Designing a minibinder for a DUF4168 domain-containing protein from Cyanophyceae

Target: MAAPIDRPDADISSIAPPSNSALRPDTNNIPSEKVTQFVNVYLQVVALIERREGELQATETESESLRIQRDIETAAIALIETAGLTRQEYLQLLSLANVDPEFGEQVATLIQETAS

Starting binder: QQQQQQAIAAFFSFLRLLRKSDSKDVRRLYIRATGILILFILFRDNPEDIIELFEDMYPSVLEMLEEHGDEISEEAKEAIEQAFEVAYEALKQ

A model of the two together, with the target as the first chain:
């Protein structure tokens, strides 16, 4: 049973995350269900940012722009958490999709299949 | 300040161009460009970790623009390169 959160065959399941490694998840242990959750919420976050494009472009000051960006961040964190991911897990997977060629290709394939 | 708004506009224009392409290579460029936009807009509270990711991603984006951006005008390439530079400078603050 290669189940879910337990990871009973993995010696690393009991390892406390070091602070400098918090943004680099273990690439060999990412369940495909979590990858799918990441891809789905990634697309929702991109859509959220795109829906707020007009507001971002209409700002007259940096303070106004930052306020809108913080509003988008709050909504994005809510989407991420609703999808079953923590903010840190999402950032780790986002960074991995962009720096690891094999994971990046897996994500790109799922995005194509999901966005149809 | 005005450069940052122009960078955001350039990112959105670039993403619209990438969405029109069926090319697998352009689609991977889309993922990298949106990843940088997300980092620039959403996760600025953690600049040290994000700066490292940006530094890893940026040369790859430039390489992909040179190798696979035949469908992208030179004006659009220049605009997005400027947008990446503005985003990078903003993260270093």
């Amino acid at each position: 049973m290669a189940a879910p959160i337990d990871r009973p065959d993995a010696d690393i399941s009991s390892i406390a995350p070091p602070s400098n490694s918090a943004l680099r998840p273990d690439t060999n242990n990412i369940p495909s269900e979590k990858v799918t959750q990441f891809v789905n919420v990634y697309l929702q976050v991109v859509a959220l940012i795109e829906r707020r494009e007009g507001e971002l472009q209409a700002t007259e000051t940096e303070s106004e722009s930052l306020r809108i960006q913080r509003d988008i961040e709050t909504a994005a964190i809510a989407l991420i958490e609703t999808a079953g991911l923590t903010r840190q897990e999402y950032l780790q997977l986002l960074s991995l999709a962009n720096v690891d060629p094999e994971f990046g290709e897996q994500v790109a394939t799922l995005i194509q299949e999901t966005a149809s | 300040q005005q450069q940052q708004q122009q960078a955001i506009a350039a990112f959105f224009s670039f993403l619209r161009l990438l969405r029109k392409s069926d090319s697998k290579d352009v689609r991977r460029l889309y993922i990298r460009a949106t990843g940088i936009l997300i980092l620039f807009i959403l996760f600025r509270d953690n600049p040290e970790d994000i700066i490292e990711l940006f530094e890893d991603m940026y040369p790859s984006v430039l390489e992909m623009l040179e190798e696979h951006g035949d469908e992208i005008s030179e004006e659009a390439k220049e605009a997005i390169e400027q947008a990446f530079e503005v985003a990078y400078e903003a993260l270093k603050q």

The structures here are predicted, and every verdict on binding is computed from them rather than measured.

Does Q1S+F12L+L42V+F43Y compromise predicted binding? In the starting binder, our first incumbent, Q1 rests on target E62 and F12 on target I49, E50, E53 and L56. L42 meets target I49, I72 and E73, and F43 lies against target R87, Y90 and L91.

Prediction: no, it strengthens binding, and this mutant becomes the incumbent. Y43 keeps the ring contacts and adds hydrogen bonds to the backbone of target R87 and L91. V42 moves to target A76 and bonds to R87 through its own backbone, while L12 loses target L56 and S1 only grazes the surface. The added hydrogen bonds may help, but no substitution can be credited alone.

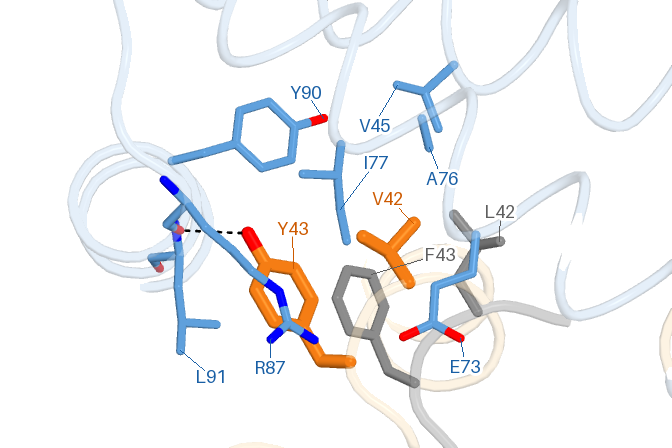
F43Y and L42V near target A76, R87, Y90 and L91, with old side chains gray, new ones orange and target residues blue. Throughout, dashed lines are the polar contacts of just the one model drawn; the text counts only contacts that most of the models share.

True or false: would I8V+D49L+L53I outperform the incumbent? Binder I8 sits against target L56 and Q69, D49 skims target Q88 and L91, and L53 rests on target S95.

Prediction: false, it falls far behind. No reliable bound arrangement emerges. Trimming the hydrophobic contact at position 8 or removing a surface charge at 49 could be responsible.

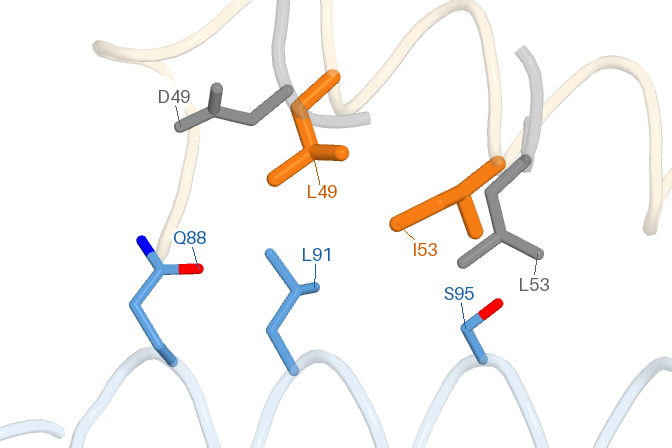
L53I and D49L beside target Q88, L91 and S95.

Would S1I+R27Y+E63I be a gain or a loss? Binder S1 brushes target E62 and S65, R27 leans on target Q112, and E63 has no lasting partner.

Prediction: a loss. I1 settles on target E62, Y27 covers target I111 and Q112, and I63 stays off the interface. These added contacts do not explain the decline, though trading polar residues for hydrophobic ones at exposed sites may carry a cost.

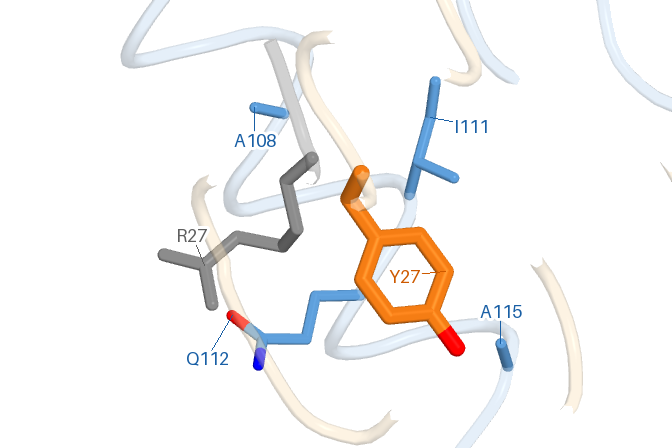
R27Y with target A108, I111, Q112 and A115.

Is modelled binding compromised by R44E? Binder R44, in the loop after the second helix, lies along target Q69 and hydrogen-bonds to it.

Prediction: yes, severely, and the binder finds no convincing placement. Glutamate is shorter than arginine and cannot donate the same hydrogen bond. It also puts a negative charge beside binder D45 and near target E73, which probably adds repulsion.

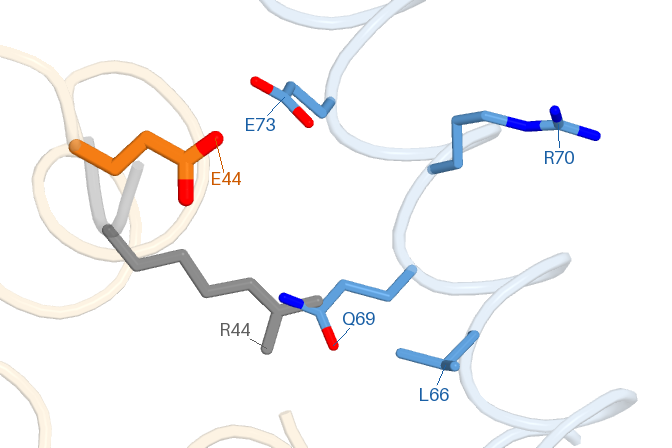
R44E near target L66, Q69, R70 and E73.

Is it true that Q5R+A9K+L53I would beat the incumbent? Binder Q5 hydrogen-bonds to target T59 and the backbone of L56, and touches S65. A9 hardly reaches target E53 and Q57, while L53 rests on target S95.

Prediction: true, by a wide margin, and it takes over as incumbent. R5 stretches across target T59, E60, T61 and S65, bonding to the T59 backbone. K9 hydrogen-bonds to the backbone of target Q57 and T59, and I53 stays on target S95. Binder S13 also gains a hydrogen bond to target Q57, and R19 a salt bridge to target E53. Long, positive side chains plausibly suit this acidic loop and its available backbone oxygens, although the substitutions are not tested separately. L53I, seen earlier in a much weaker mutant, is evidently tolerable here.

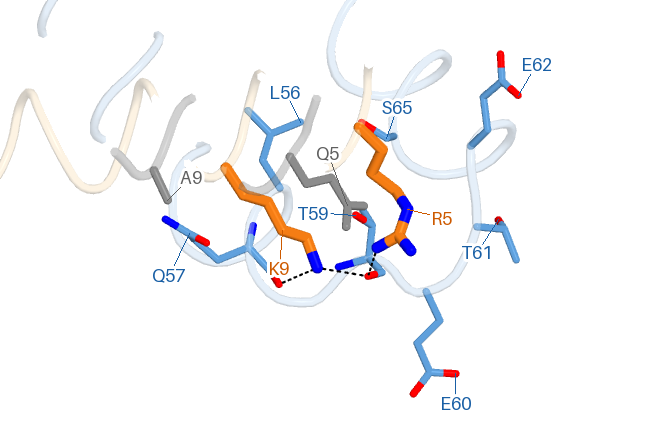
Q5R and A9K along target L56, Q57, T59, E60, T61 and S65.

Does L37T count as a gain or a loss? Binder L37, in the second helix, only just reaches target I49.

Prediction: neither, so the incumbent stays. T37 makes no persistent contact with the target. Leucine probably contributes so little here that a smaller, more polar residue does about as well.

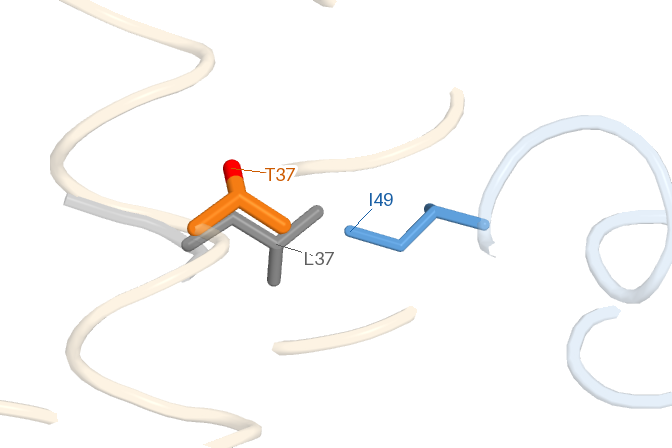
L37T next to target I49.

Would S1N+L12N+V42R be expected to weaken binding? The backbones of binder S1 and V42 hydrogen-bond to target E62 and R87, respectively, and L12 lies on target E53 and L56.

Prediction: yes, greatly, with no trustworthy complex to inspect. Asparagine removes a hydrophobic partner for target L56, and arginine brings bulk and positive charge toward target R87. Either could account for the result.

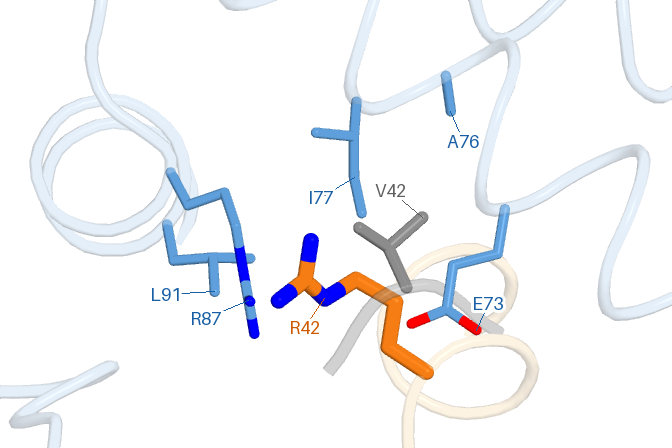
V42R among target E73, A76, I77, R87 and L91.

True or false: does I50L improve on the incumbent? Binder I50, in the third helix, presses against target L91.

Prediction: false, it underperforms. L50 no longer holds steady contact with the target. Leucine is the same size as isoleucine but branches farther from the backbone, so shape seems to matter as well as hydrophobicity.

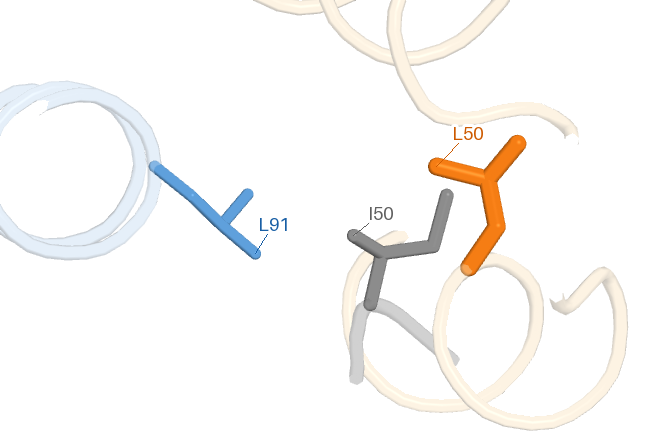
I50L opposite target L91.

Which is Q2L+L37M+Y43T+M57Q, a gain or a loss? Binder Q2 and L37 lightly touch target E62 and I49, respectively, and M57 rests on target N98. Y43 lies against target R87, Y90 and L91, with hydrogen bonds to their stretch of backbone.

Prediction: a large loss, leaving the binding position uncertain. Y43T is the likeliest suspect, since threonine has a hydroxyl but lacks the ring that covers this patch and carries the hydroxyl out to its partners. The other substitutions may contribute.

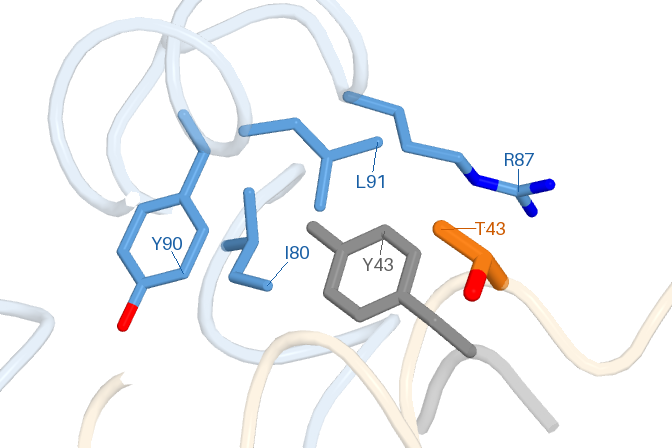
Y43T with target I80, R87, Y90 and L91.

Can you tell whether I8P+F40Y+I41M compromises computed binding? Binder I8 contacts target L56 and Q69, F40 grazes target Q69, and I41 sits on target Q69 and I72.

Prediction: yes, binding suffers. M41 extends to target I49 and Y40 remains marginal. P8 keeps target Q69 but loses L56, as does binder L12, while R5 slips off target E60 and T61. Proline lacks the backbone hydrogen a helix needs, so it may disturb the first helix.

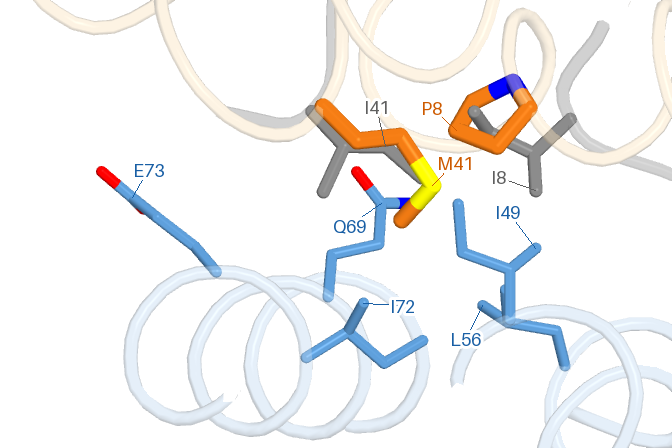
I41M and I8P near target I49, L56, Q69 and I72.

True or false: is I8E+R16H+K24N+R44M predicted to bind better than the incumbent? Binder I8 meets target L56 and Q69, R16 forms a salt bridge with target E53, and K24 skims target E105. R44 hydrogen-bonds to target Q69, close to the similarly charged R70.

Prediction: false, it does far worse and adopts no dependable pose. Histidine probably gives up the salt bridge, methionine cannot replace arginine's hydrogen bond, and glutamate puts charge against a leucine. The mutant also shifts toward negative charge while facing a glutamate-rich surface. These possible costs cannot be separated.

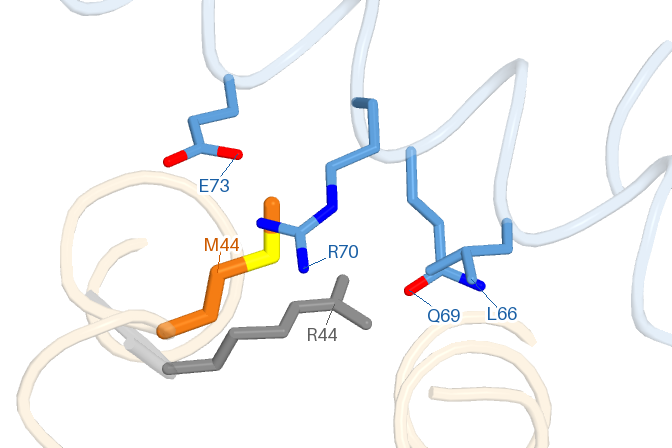
R44M, laid onto the earlier design's pose, near target L66, Q69, R70 and E73.

Would I41F+Y43F+M57R bring a gain or a loss? Binder I41 touches target Q69 and I72, and M57 touches target N98. Y43 covers target R87, Y90 and L91 and bonds to the backbone there.

Prediction: a large loss. F41 spreads onto target I49 and L56, and R57 adds target S95. F43 keeps the ring contacts without the hydrogen bonds, and binder R5 leaves target E60, T61 and S65. The missing hydroxyl may matter, or the bulkier F41 may displace the first helix.

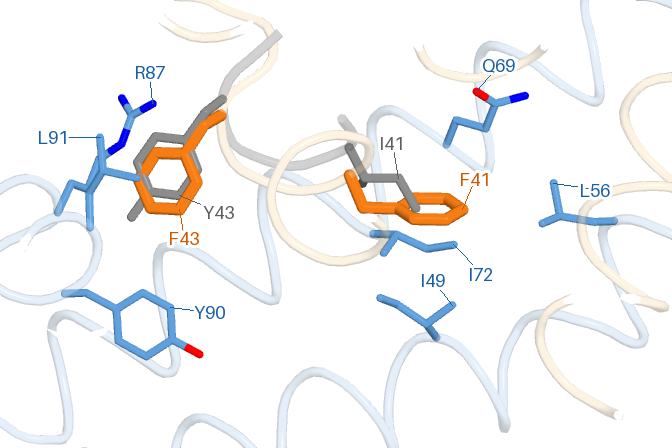
Y43F and I41F with target I49, L56, I72, R87, Y90 and L91.

Does R5T+R19Y+I38L+I53S harm predicted binding? Binder R5 spans the target loop from T59 to T61, and R19 forms salt bridges with target E50 and E53. I38 nestles against target Y42, V45 and L94, and I53 rests on target S95.

Prediction: yes, badly, and no credible docking remains. The mutant removes positive charges from an acidic face and alters hydrophobic side chains on the second and third helices, so the damage may be spread across several sites.

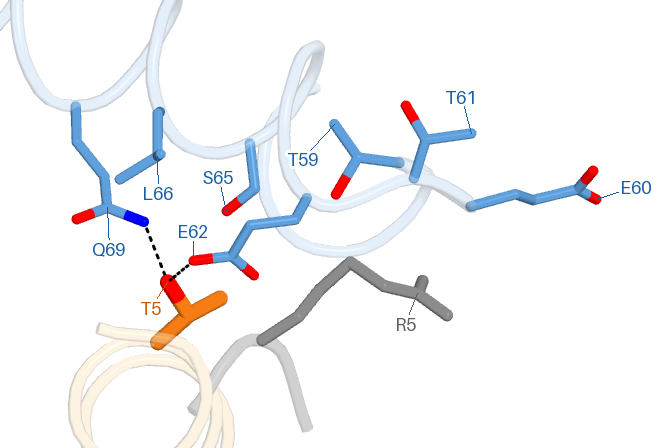
R5T beside target T59, E60, T61, E62 and S65.

Is it true or false that R5F+R27V+I41M+R44E would surpass the incumbent? Binder R5 bonds to the backbone of target T59, R27 touches target Q112, I41 meets target Q69 and I72, and R44 bonds to target Q69.

Prediction: false, it trails by a long way, with no clear binding mode. R44E alone was very damaging in an earlier incumbent and could be enough again, so this says little about the other substitutions.

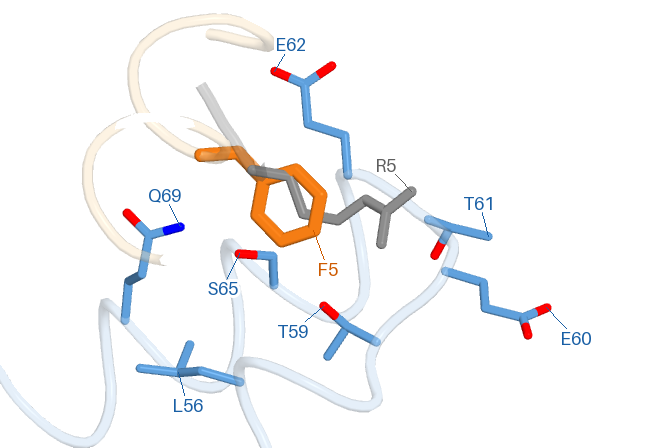
R5F near target L56, T59, E60, T61 and S65.

Is I8S a gain or a loss? Binder I8, in the first helix, fits against target L56 and Q69.

Prediction: a large loss. S8 has no stable target contact, and hydrogen bonds from binder R5 to target T59 and from K9 to target Q57 drop away, along with the salt bridge from R19 to target E53. Isoleucine appears to seat the helix so that its polar residues can reach their partners.

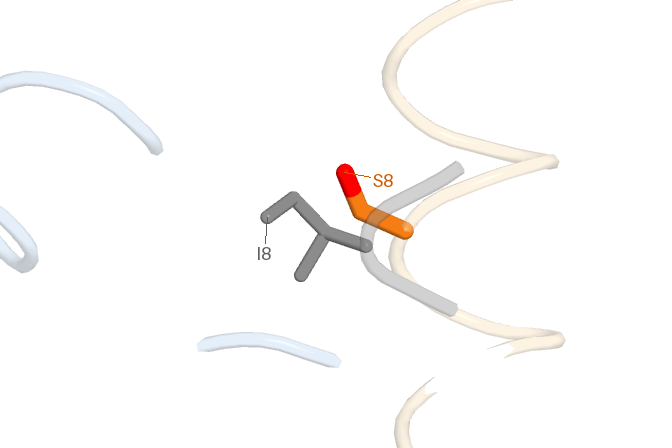
I8S, with the old binder laid onto the new pose and no target residue close enough to draw.

Would I8K be expected to compromise binding? It replaces the same binder isoleucine, lying on target L56 and Q69, with a long, charged side chain.

Prediction: yes, heavily. K8 loses target L56 and only brushes Q69, and binder R5 again loses its bond to the target T59 backbone. Length and positive charge seem poor replacements for a branched hydrophobic fit, consistent with every substitution tried here.

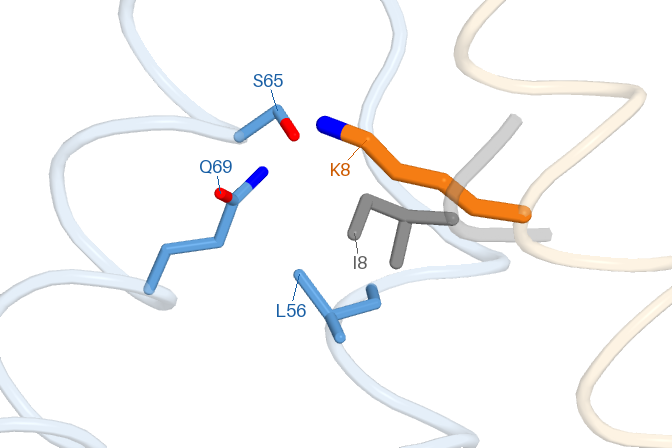
I8K with target L56, S65 and Q69.

True or false: would Y43H outdo the incumbent? Binder Y43 lies against target R87, Y90 and L91 and hydrogen-bonds to the backbone of R87 and L91.

Prediction: false, it is far weaker. H43 retains only the contact with target L91. Its smaller, more polar ring probably can neither fill the site nor reach the backbone. Together with the threonine and phenylalanine mutants, this suggests that tyrosine's large ring and hydroxyl are both useful.

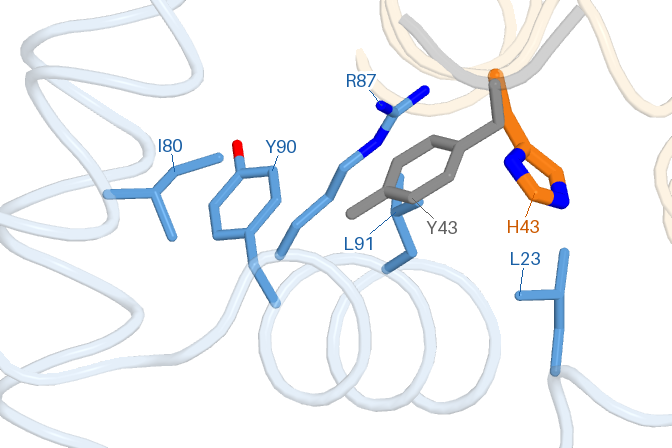
Y43H near target I80, R87, Y90 and L91.

Would I31R be a gain or a loss for modelled binding? Binder I31, in the second helix, sits on target A108 and I111.

Prediction: a gain, making this the new incumbent. R31 keeps target A108 but lets go of I111, and binder R27 leaves target Q112. With no new hydrogen bond or salt bridge, the contacts do not explain the improvement. A general attraction to the acidic target is one possibility.

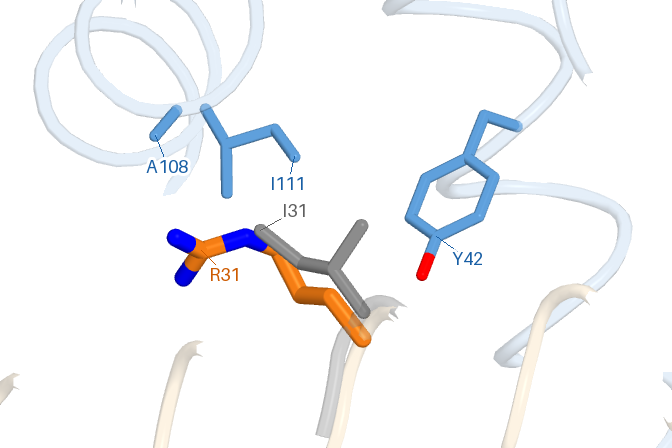
I31R beside target Y42, A108 and I111.

The best design overall is this mutant, predicted to bind far better than the start. It carries Q1S+Q5R+A9K+F12L+I31R+L42V+F43Y+L53I.

Final binder: SQQQRQAIKAFLSFLRLLRKSDSKDVRRLYRRATGILILFIVYRDNPEDIIEIFEDMYPSVLEMLEEHGDEISEEAKEAIEQAFEVAYEALKQ

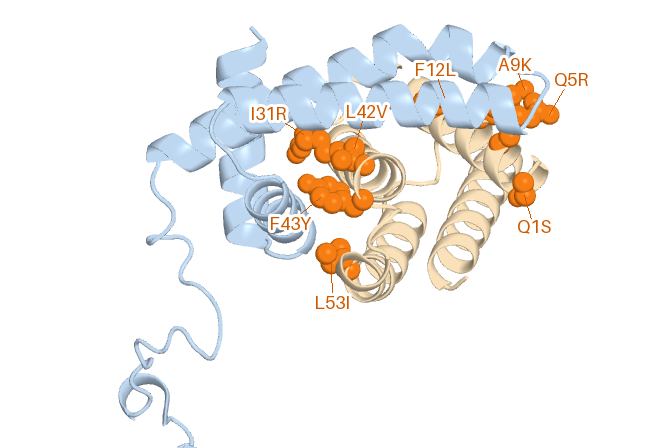
The whole final complex, with the target pale blue, the binder pale orange and side chains that differ from the start as orange spheres.

For this target, the predictions favor hydrophobic anchors of the right shape, flanked by long, positive side chains. Single substitutions give the firmest support: binder position 8 prefers isoleucine against target L56 and Q69, 43 prefers tyrosine against target R87, Y90 and L91, and 50 prefers isoleucine on target L91. Arginine is favored over glutamate at 44, beside target Q69, and over isoleucine at 31, beside target A108. Position 37 tolerates threonine.

Less directly, the models favor binder R5 and K9 along target Q57 to T61, R16 and R19 facing target E53 and E50, and I38 against target Y42, V45 and L94. They argue against small polar or charged residues at binder position 8, smaller side chains at 43 and negative charge at 44. Extra contacts alone are not a good guide, since several mutants touch new target residues and are still predicted to bind worse.